# Fitting a nanobody to a site of helices and loops

How can one binder satisfy a surface that mixes oily side chains with charges and exposed backbone? Hydrophobic groups favor snug burial, while polar groups need partners to replace the water they lose. That is the problem posed by this target, an ABC-type glycine betaine transport system substrate-binding domain-containing protein from Enterobacterales.

Target sequence, possibly one domain of the protein: MRLTSRLLGLLSATLLFTASVHAAPLILATKSFTEQHILSALTVQYLQKKGFQVQPQTNIATVISRNAMINKQVDMTWEYTGTSLIIFNHIKERMTPEQSYETVKRLDAKHGLVWLKPADMNNTYAFAMQRKRAEDEHINTMTF

Starting nanobody: EVQLVESGGGLVQAGGSLRLSCVASGITISKRLLAWYRQPPGNERDWVATIFGDLDVYADSVKGRFTVSRDNAKNTLYLQMNSLEPEDTATYYCWDMKYDIWGQGTLVTVSS

Predicted starting complex, target first:
Amino acid sequence: MRLTSRLLGLLSATLLFTASVHAAPLILATKSFTEQHILSALTVQYLQKKGFQVQPQTNIATVISRNAMINKQVDMTWEYTGTSLIIFNHIKERMTPEQSYETVKRLDAKHGLVWLKPADMNNTYAFAMQRKRAEDEHINTMTF
Amino acid sequence: EVQLVESGGGLVQAGGSLRLSCVASGITISKRLLAWYRQPPGNERDWVATIFGDLDVYADSVKGRFTVSRDNAKNTLYLQMNSLEPEDTATYYCWDMKYDIWGQGTLVTVSS
Repeated sequence: MRLTSRLLGLLSATLLFTASVHAAPLILATKSFTEQHILSALTVQYLQKKGFQVQPQTNIATVISRNAMINKQVDMTWEYTGTSLIIFNHIKERMTPEQSYETVKRLDAKHGLVWLKPADMNNTYAFAMQRKRAEDEHINTMTF
Repeated sequence: EVQLVESGGGLVQAGGSLRLSCVASGITISKRLLAWYRQPPGNERDWVATIFGDLDVYADSVKGRFTVSRDNAKNTLYLQMNSLEPEDTATYYCWDMKYDIWGQGTLVTVSS
């Protein structure tokens, strides 16, 4: 009597599944007119040089672009500050371009949007991002 | 007062090259968004190229043939045009986005 323990050597090949985390493309809503296409092309080149993937979505109307930004369906767009001030935030008071930009930046923060302005542009046109995406990608400035 | 003055247009054979200049006064061109547009005879003004900071972007019709650049010391924007085609015949304008100022244009004629 007997008992030989058979040691079964289990070779566990642990497959280390290294999931490569690839950042989803930054979705850029682009309206149909020429200035929007130019700004979109500049933005794509700028962000690609910084290592981002950028996907422009063309022919996106202003109201659709706004709603898609708030609902996290797109990440960024170029927009007139007056459109956000008057149409989206219902401010009827006349403001200088500088006042409009600062007012919109403050009000749109309540909707999860951040506004960025390149240094050598006037304040009638600026760059808006979905806040969470801007934070996740560490995008704090647009300094072309 | 801000002024943009284009020069360097002329008659050139197809396949040739030409460099346009846009001299700015009243502004410093470094880091600005500046562009070239062109108006073919009997047509609307079309975008050609834009420079902003270190970035440059081009219309599809001129990619690989045209290069926009600036010389900050001369306060001058350039458009280098290579491999010219008859379809490039137009009056070429430079444009400053910040002040929405246009030059008077320089005519480029590309012959077959």

Residues are numbered sequentially along each chain, without an antibody numbering scheme. All structures and binding effects here, however believable, are computed predictions and not measurements. Every mutation is in the binder, and each mutant is compared with the parent sequence, the best design up to that point.

## 1. Phe52→Leu

Phe52, in the binder's CDR2 loop, rests against the target's Leu42, Pro118, Met121 and Phe144. What happens if leucine replaces the ring?

Predicted binding is essentially unchanged, and the parent sequence stays. Leu52 keeps the target's Leu42 and Phe144 but lets go of Pro118 and Met121, suggesting that a smaller hydrophobic group covers what matters most here.

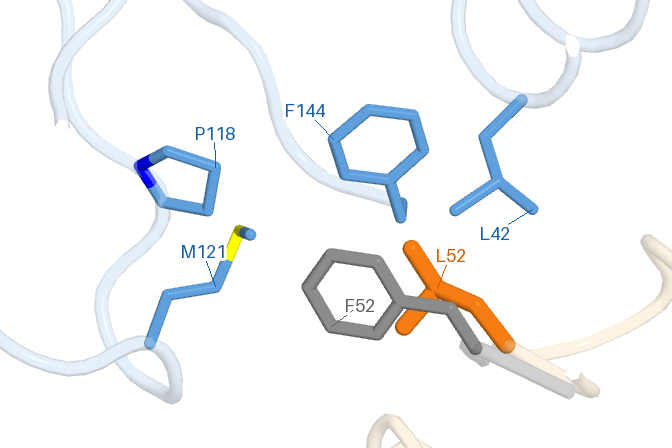
Phe52→Leu beside Leu42, Pro118, Met121 and Phe144, with the old side chain gray, the new one orange and target residues blue. Only one of the repeated predictions is pictured each time, with dashes for its possible hydrogen bonds; the discussion ignores those that don't recur across predictions.

## 2. Gly53→Arg

Gly53 in CDR2 only grazes the target's Phe144. How does a long, positive side chain fare here?

The mutant is predicted to bind more tightly and becomes the parent sequence. Arg53 forms a salt bridge with the target's Asp120, hydrogen-bonds to the backbone of Ala119 and Thr143, and lies against Phe144. Its guanidinium group probably suits this cluster of oxygen atoms. Elsewhere, binder Leu33 gains contact with target Leu42, while binder Phe52 leaves Pro118.

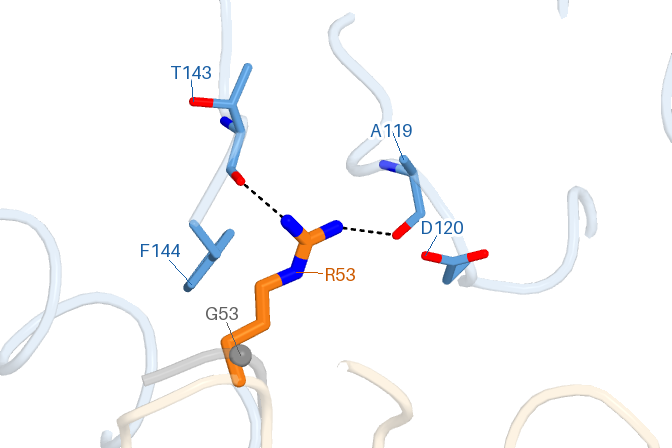
Gly53→Arg with target Ala119, Asp120, Thr143 and Phe144.

## 3. Lys31→Asp and Arg53→Pro

Lys31 in CDR1 brushes the target's Asp120, while Arg53 engages Ala119, Asp120, Thr143 and Phe144. What follows from aspartate at the first position and proline at the second?

The mutant is far less likely to bind, by the model, which cannot place it reliably. It is dropped. Proline cannot donate arginine's hydrogen bonds, and Asp31 may repel the target's Asp120, but the two effects cannot be separated.

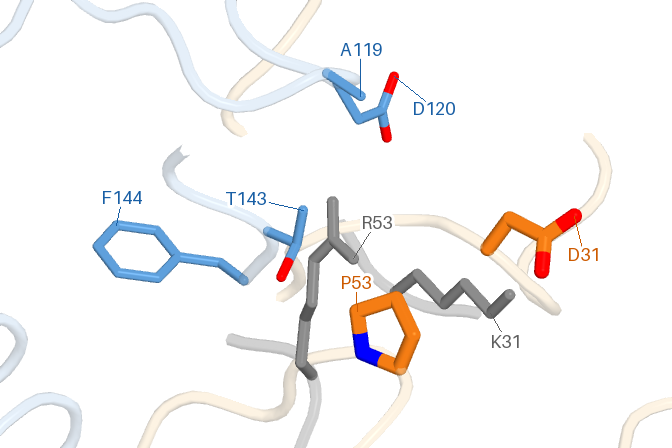
Lys31→Asp and Arg53→Pro with target Ala119, Asp120, Thr143 and Phe144.

## 4. Asp100→Asn

Asp100 in CDR3 has no lasting contact with the target. Does its charge matter?

Predicted binding is about the same, so the aspartate stays. Asn100 also finds no steady partner, which probably explains the indifference.

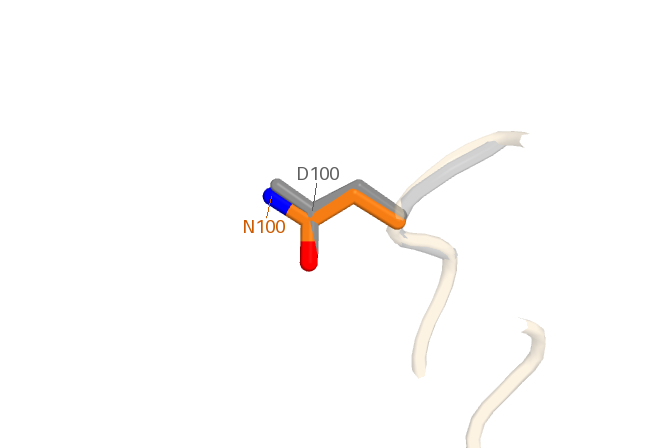
Asp100→Asn, with the old binder laid onto the new pose and no target residue near enough to draw.

## 5. Met97→Phe

In the parent sequence, Met97 of CDR3 touches the target's Leu39 and hydrogen-bonds through its backbone to Asn122. What does an aromatic ring do here?

The mutation is expected to enhance affinity and is carried forward. The backbone bond goes, but Phe97 nestles against the target's Glu35, Leu39, Met121, Asn122 and Tyr125. That broader coverage is the likely source of the gain.

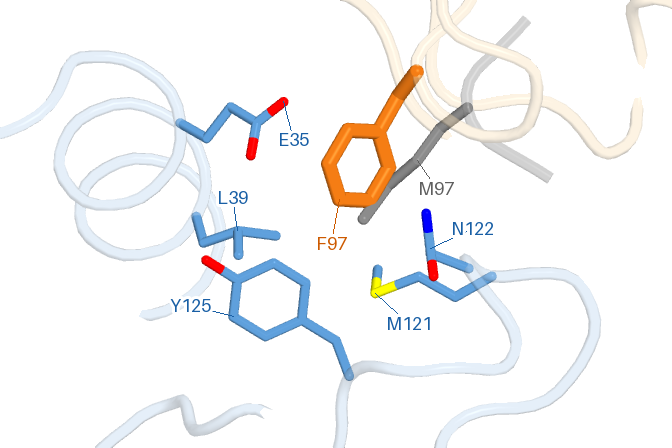
Met97→Phe with target Glu35, Leu39, Met121, Asn122 and Tyr125.

## 6. Asp54→Gly and Phe97→Tyr

Asp54 in CDR2 makes a backbone hydrogen bond to the target's Lys49, and Phe97 covers the patch from Glu35 to Tyr125. What if one loses its side chain and the other gains a hydroxyl?

The predicted effect is neutral, and neither mutation is kept. Gly54 preserves the backbone bond. Tyr97 hydrogen-bonds to the target's Glu35 but gives up Leu39 and Tyr125, and binder Trp95 loses touch with Glu35. Gains and losses may cancel.

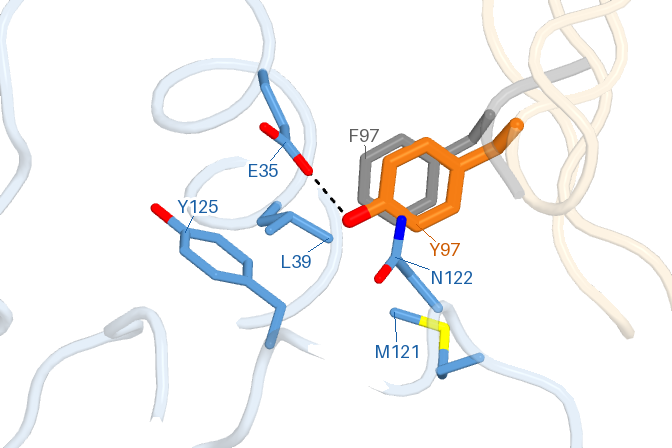
Phe97→Tyr with target Glu35, Leu39, Met121, Asn122 and Tyr125.

## 7. Leu55→Ile

Leu55 in CDR2 sits among the target's Leu42, Gln45, Tyr46, Lys49 and Phe144. How does its isomer compare?

The mutant is predicted to bind far more weakly and is discarded. No dependable structure of the complex emerges. Isoleucine is similarly hydrophobic but branches closer to the backbone, so this pocket appears to select for shape.

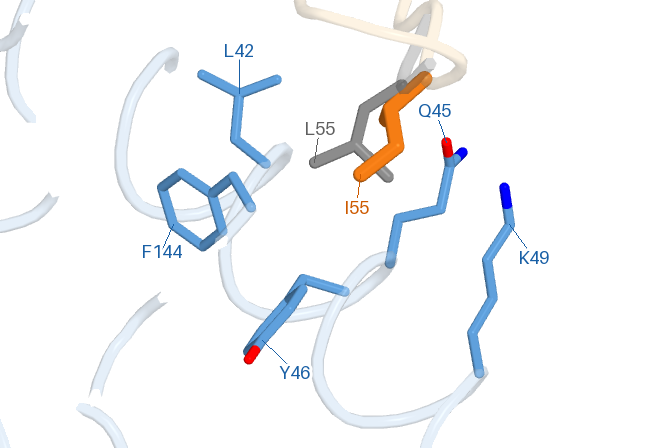
Leu55→Ile with target Leu42, Gln45, Tyr46, Lys49 and Phe144.

## 8. Leu55→Lys and Val57→Trp

Leu55 fills that same pocket, while Val57, also in CDR2, leans on the target's helix at Ala41, Leu42 and Gln45. What do a charge and a large ring bring?

Predicted binding is sharply reduced, and the parent sequence stands. The binder has no convincing placement. Lys55 could bury a charge near the target's Lys49, and Trp57 could crowd the helix; either might be responsible.

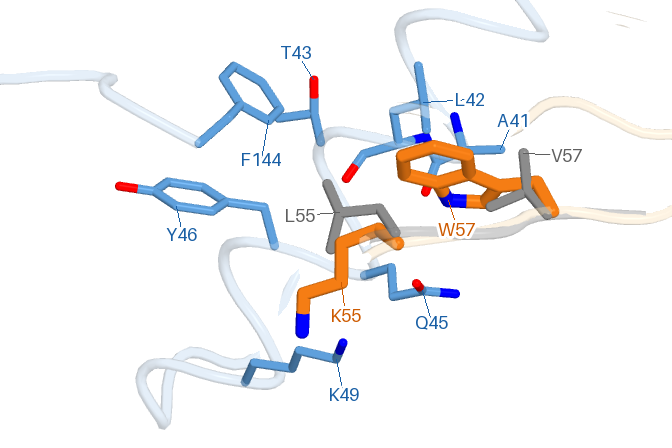
Leu55→Lys and Val57→Trp, laid onto the earlier design's pose, with target residues including Ala41, Leu42, Gln45, Tyr46, Lys49 and Phe144.

## 9. Leu55→Met and Val57→Ile

Leu55 and Val57 share contact with the target's Leu42 and Gln45. What if both change but remain aliphatic?

The predicted effect is strongly negative, and the pair is rejected. Met55 misses the target's Lys49, and Ile57 trades Gln45 for Ile38. Binder Thr50 also loses target Leu42, and binder Asp56 loses its backbone bond to Gln45. The loop seems to sit less well, though neither mutation can be singled out.

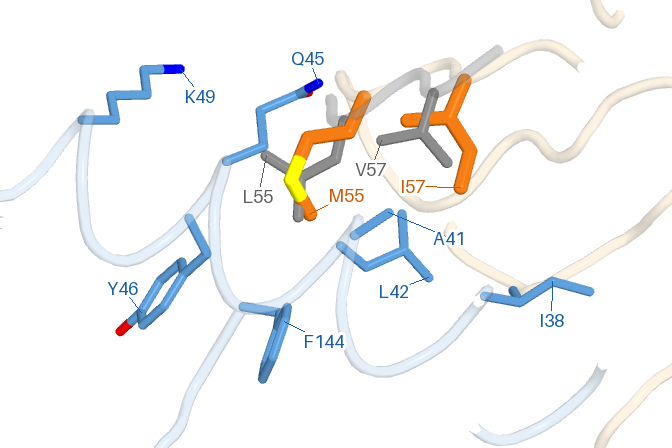
Leu55→Met and Val57→Ile with target Ile38, Ala41, Leu42, Gln45, Tyr46, Lys49 and Phe144.

## 10. Thr50→Ile

Thr50 in CDR2 touches the target's Ile38 and Leu42. How does a more hydrophobic residue do against them?

The mutation is expected to reduce affinity, so threonine stays. Ile50 contacts only Ile38. Binder Tyr37 and Trp47 pick up the target's Ile38 and Ala41, respectively, but Arg53 loses its bond to Thr143 and Leu55 slips off Gln45. The added bulk may shift the whole binder.

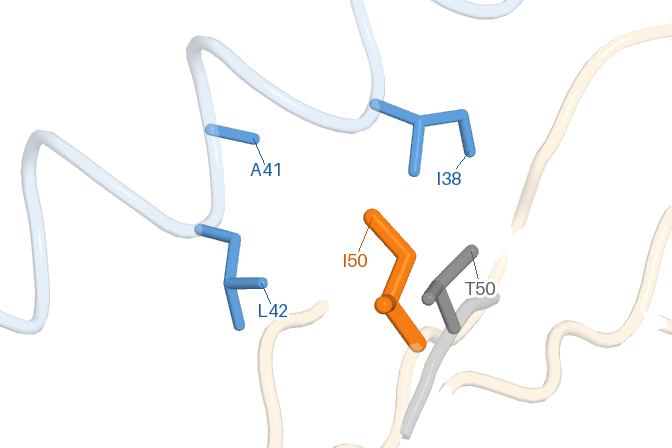
Thr50→Ile with target Ile38, Ala41 and Leu42.

## 11. Lys31→His

Lys31 makes only glancing contact with the target's Asp120. What does histidine change?

Predicted binding is practically unchanged, and lysine is retained. His31 is just as marginal a neighbor, so neither side chain seems to contribute much.

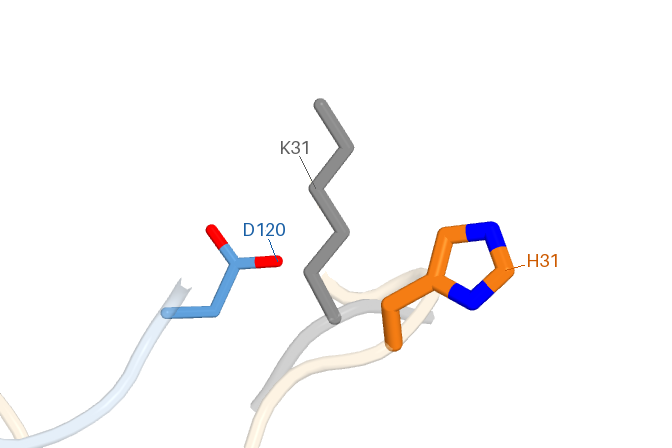
Lys31→His near target Asp120.

## 12. Arg53→Ile and Asp56→Ile

Arg53 bonds to the target's Ala119, Asp120 and Thr143, while the backbone of Asp56 in CDR2 bonds to Gln45. What happens when both become isoleucine?

This mutant is much less likely to bind, by the model, and is set aside. Its position on the target is unresolved. Losing arginine's polar contacts is a plausible cause, but Ile56 may contribute too.

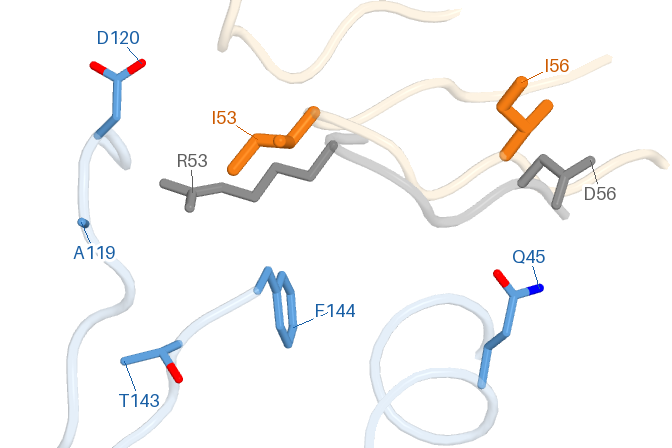
Arg53→Ile and Asp56→Ile with target Gln45, Ala119, Asp120, Thr143 and Phe144.

## 13. Val57→Phe

Val57 lies against the target's Ala41, Leu42 and Gln45. How does phenylalanine fare there, with nothing else altered?

Predicted binding is greatly reduced, so valine remains. The model settles on no credible arrangement. Together with the tryptophan and isoleucine mutants, this suggests little spare room against the helix.

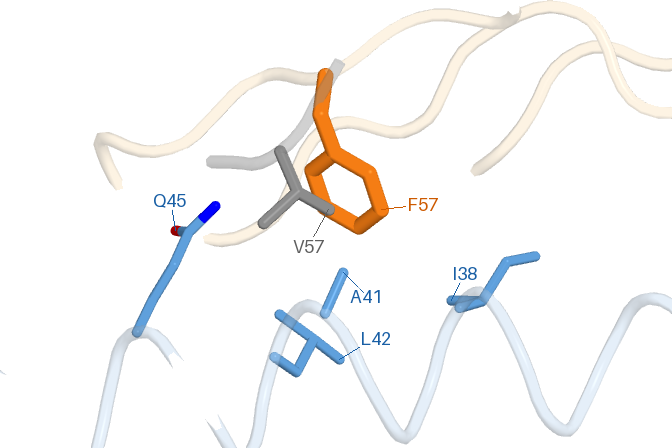
Val57→Phe with target Ile38, Ala41, Leu42 and Gln45.

## 14. Phe97→Asn and Tyr99→Leu

Phe97 covers the target's Glu35, Leu39, Met121, Asn122 and Tyr125, while Tyr99, also in CDR3, has no steady partner. What comes of replacing both rings?

The mutant is predicted to bind far more tightly and becomes the parent sequence. Asn97 hydrogen-bonds to the target's Tyr125 and to the backbone of Asn122, while its own backbone also bonds to Asn122. Binder Lys98 settles against target Asp120 and Met121, although binder Tyr37 and Trp95 lose Thr34 and Glu35, respectively.

Well-aligned hydrogen bonds may suit this patch better than broad packing. Leu99 makes no stable contact but could reshape the loop, so the credit belongs to the pair.

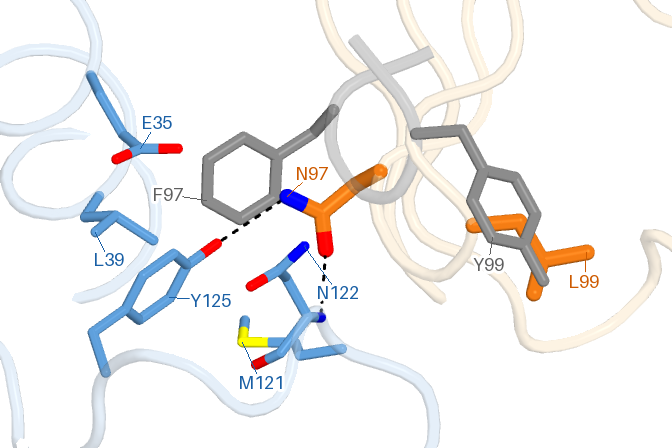
Phe97→Asn and Tyr99→Leu with target Glu35, Leu39, Met121, Asn122 and Tyr125.

## 15. Lys31→His

With CDR3 altered, Lys31 still only skims the target's Asp120. Does histidine behave differently in this setting?

The predicted effect is again negligible, and lysine stays. His31 remains at the fringe of the interface, where it probably has little influence.

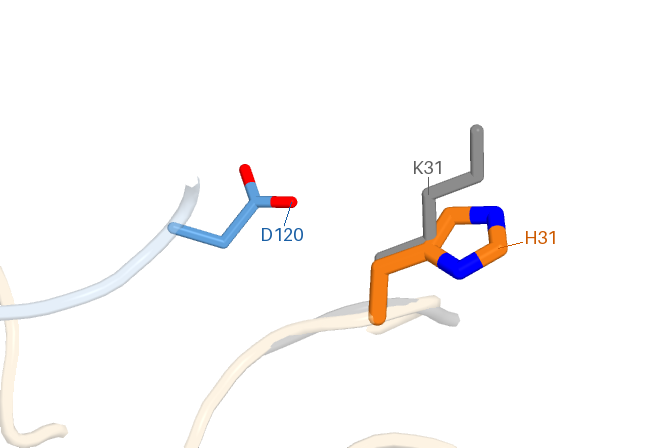
Lys31→His beside target Asp120.

## 16. Arg53→Tyr

Arg53 pairs with the target's Asp120, bonds to the backbone of Ala119 and Thr143, and rests on Phe144. How does a ring with a hydroxyl compare?

The mutation is expected to reduce affinity greatly and is not adopted. Tyr53 hydrogen-bonds to Asp120 and touches Phe144, but the salt bridge and the bonds to the target's backbone disappear. Binder Leu33 and Thr50 lose target Leu42. New bonds from binder Lys98 to Ala119 and Asn122 apparently cannot compensate.

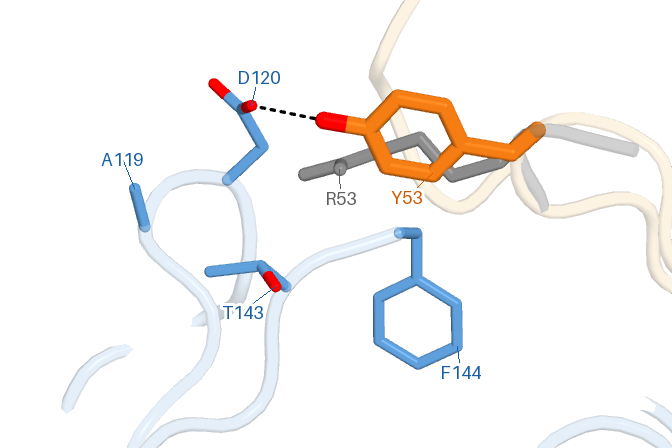
Arg53→Tyr with target Ala119, Asp120, Thr143 and Phe144.

## 17. Arg53→Val

Arg53 combines polar bonds with packing against the target's Phe144. What does a short hydrophobic side chain do in its place?

The predicted effect is heavily negative, so arginine stays. Val53 keeps only Phe144. Binder Leu33 loses the target's Leu42 and Met121, and Thr50 loses Leu42. Binder Lys98 now forms a salt bridge with Asp120, which suggests that pairing with this charge is not enough without arginine's reach and backbone partners.

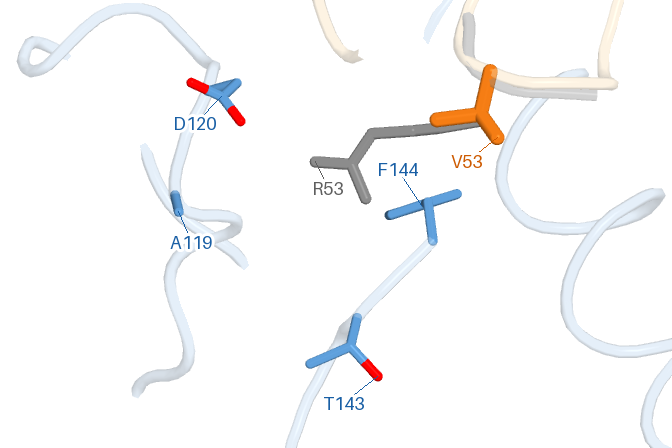
Arg53→Val with target Ala119, Asp120, Thr143 and Phe144.

## 18. Asn97→Ser

Asn97 hydrogen-bonds with the target's Asn122 and Tyr125. How does a smaller polar residue perform?

This mutant is predicted to bind much more weakly and is not kept. Ser97 retains only the bond from its own backbone to Asn122, and binder Thr50 loses target Leu42. Serine is probably too short to reach the amide's partners, and too small to pack as phenylalanine does.

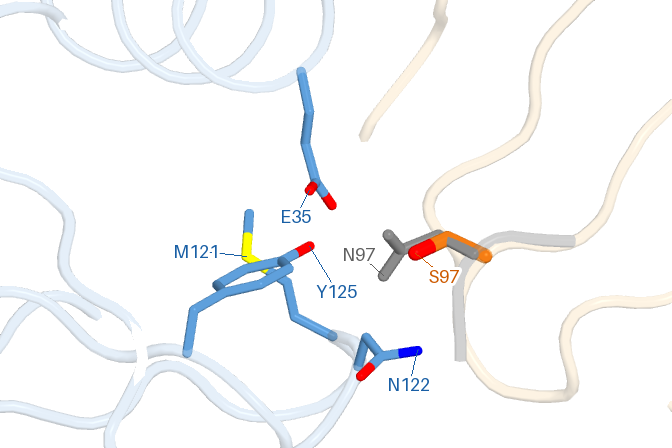
Asn97→Ser with target Glu35, Met121, Asn122 and Tyr125.

## What this target wants

The best design is mutant 14, which differs from the start by Gly53→Arg, Met97→Asn and Tyr99→Leu. It is predicted to bind far more tightly than the starting nanobody, with a confidently modelled interface.

Final sequence: EVQLVESGGGLVQAGGSLRLSCVASGITISKRLLAWYRQPPGNERDWVATIFRDLDVYADSVKGRFTVSRDNAKNTLYLQMNSLEPEDTATYYCWDNKLDIWGQGTLVTVSS

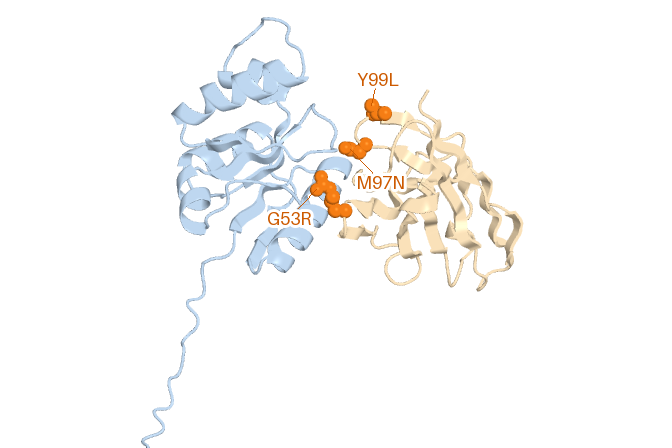
The final complex, with the target pale blue, the binder pale orange and side chains that differ from the start as orange spheres.

The predictions favor a closely fitted, largely hydrophobic center. Binder Leu33, Trp47, Thr50, Phe52, Leu55 and Val57 together cover the target's helical face around Ile38 and Leu42, along with Met121 and Phe144. Position 55 favors leucine's particular shape, and positions 50 and 57 favor compact side chains, while 52 accepts leucine or phenylalanine. The backbones of binder residues 54 and 56 add bonds to the target's Lys49 and Gln45, and Asp54 also pairs with Lys49.

Beside this center, the predictions favor polar side chains of the right reach: arginine at binder position 53 for the target's Asp120 and the nearby backbone, and asparagine at 97, tested alongside Leu99, for Asn122 and Tyr125. Binder positions 31 and 100 tolerate the mild changes tried. What the predictions advise against is replacing Arg53, shortening Asn97 to serine, reshaping Leu55, or adding bulk at 50 and 57.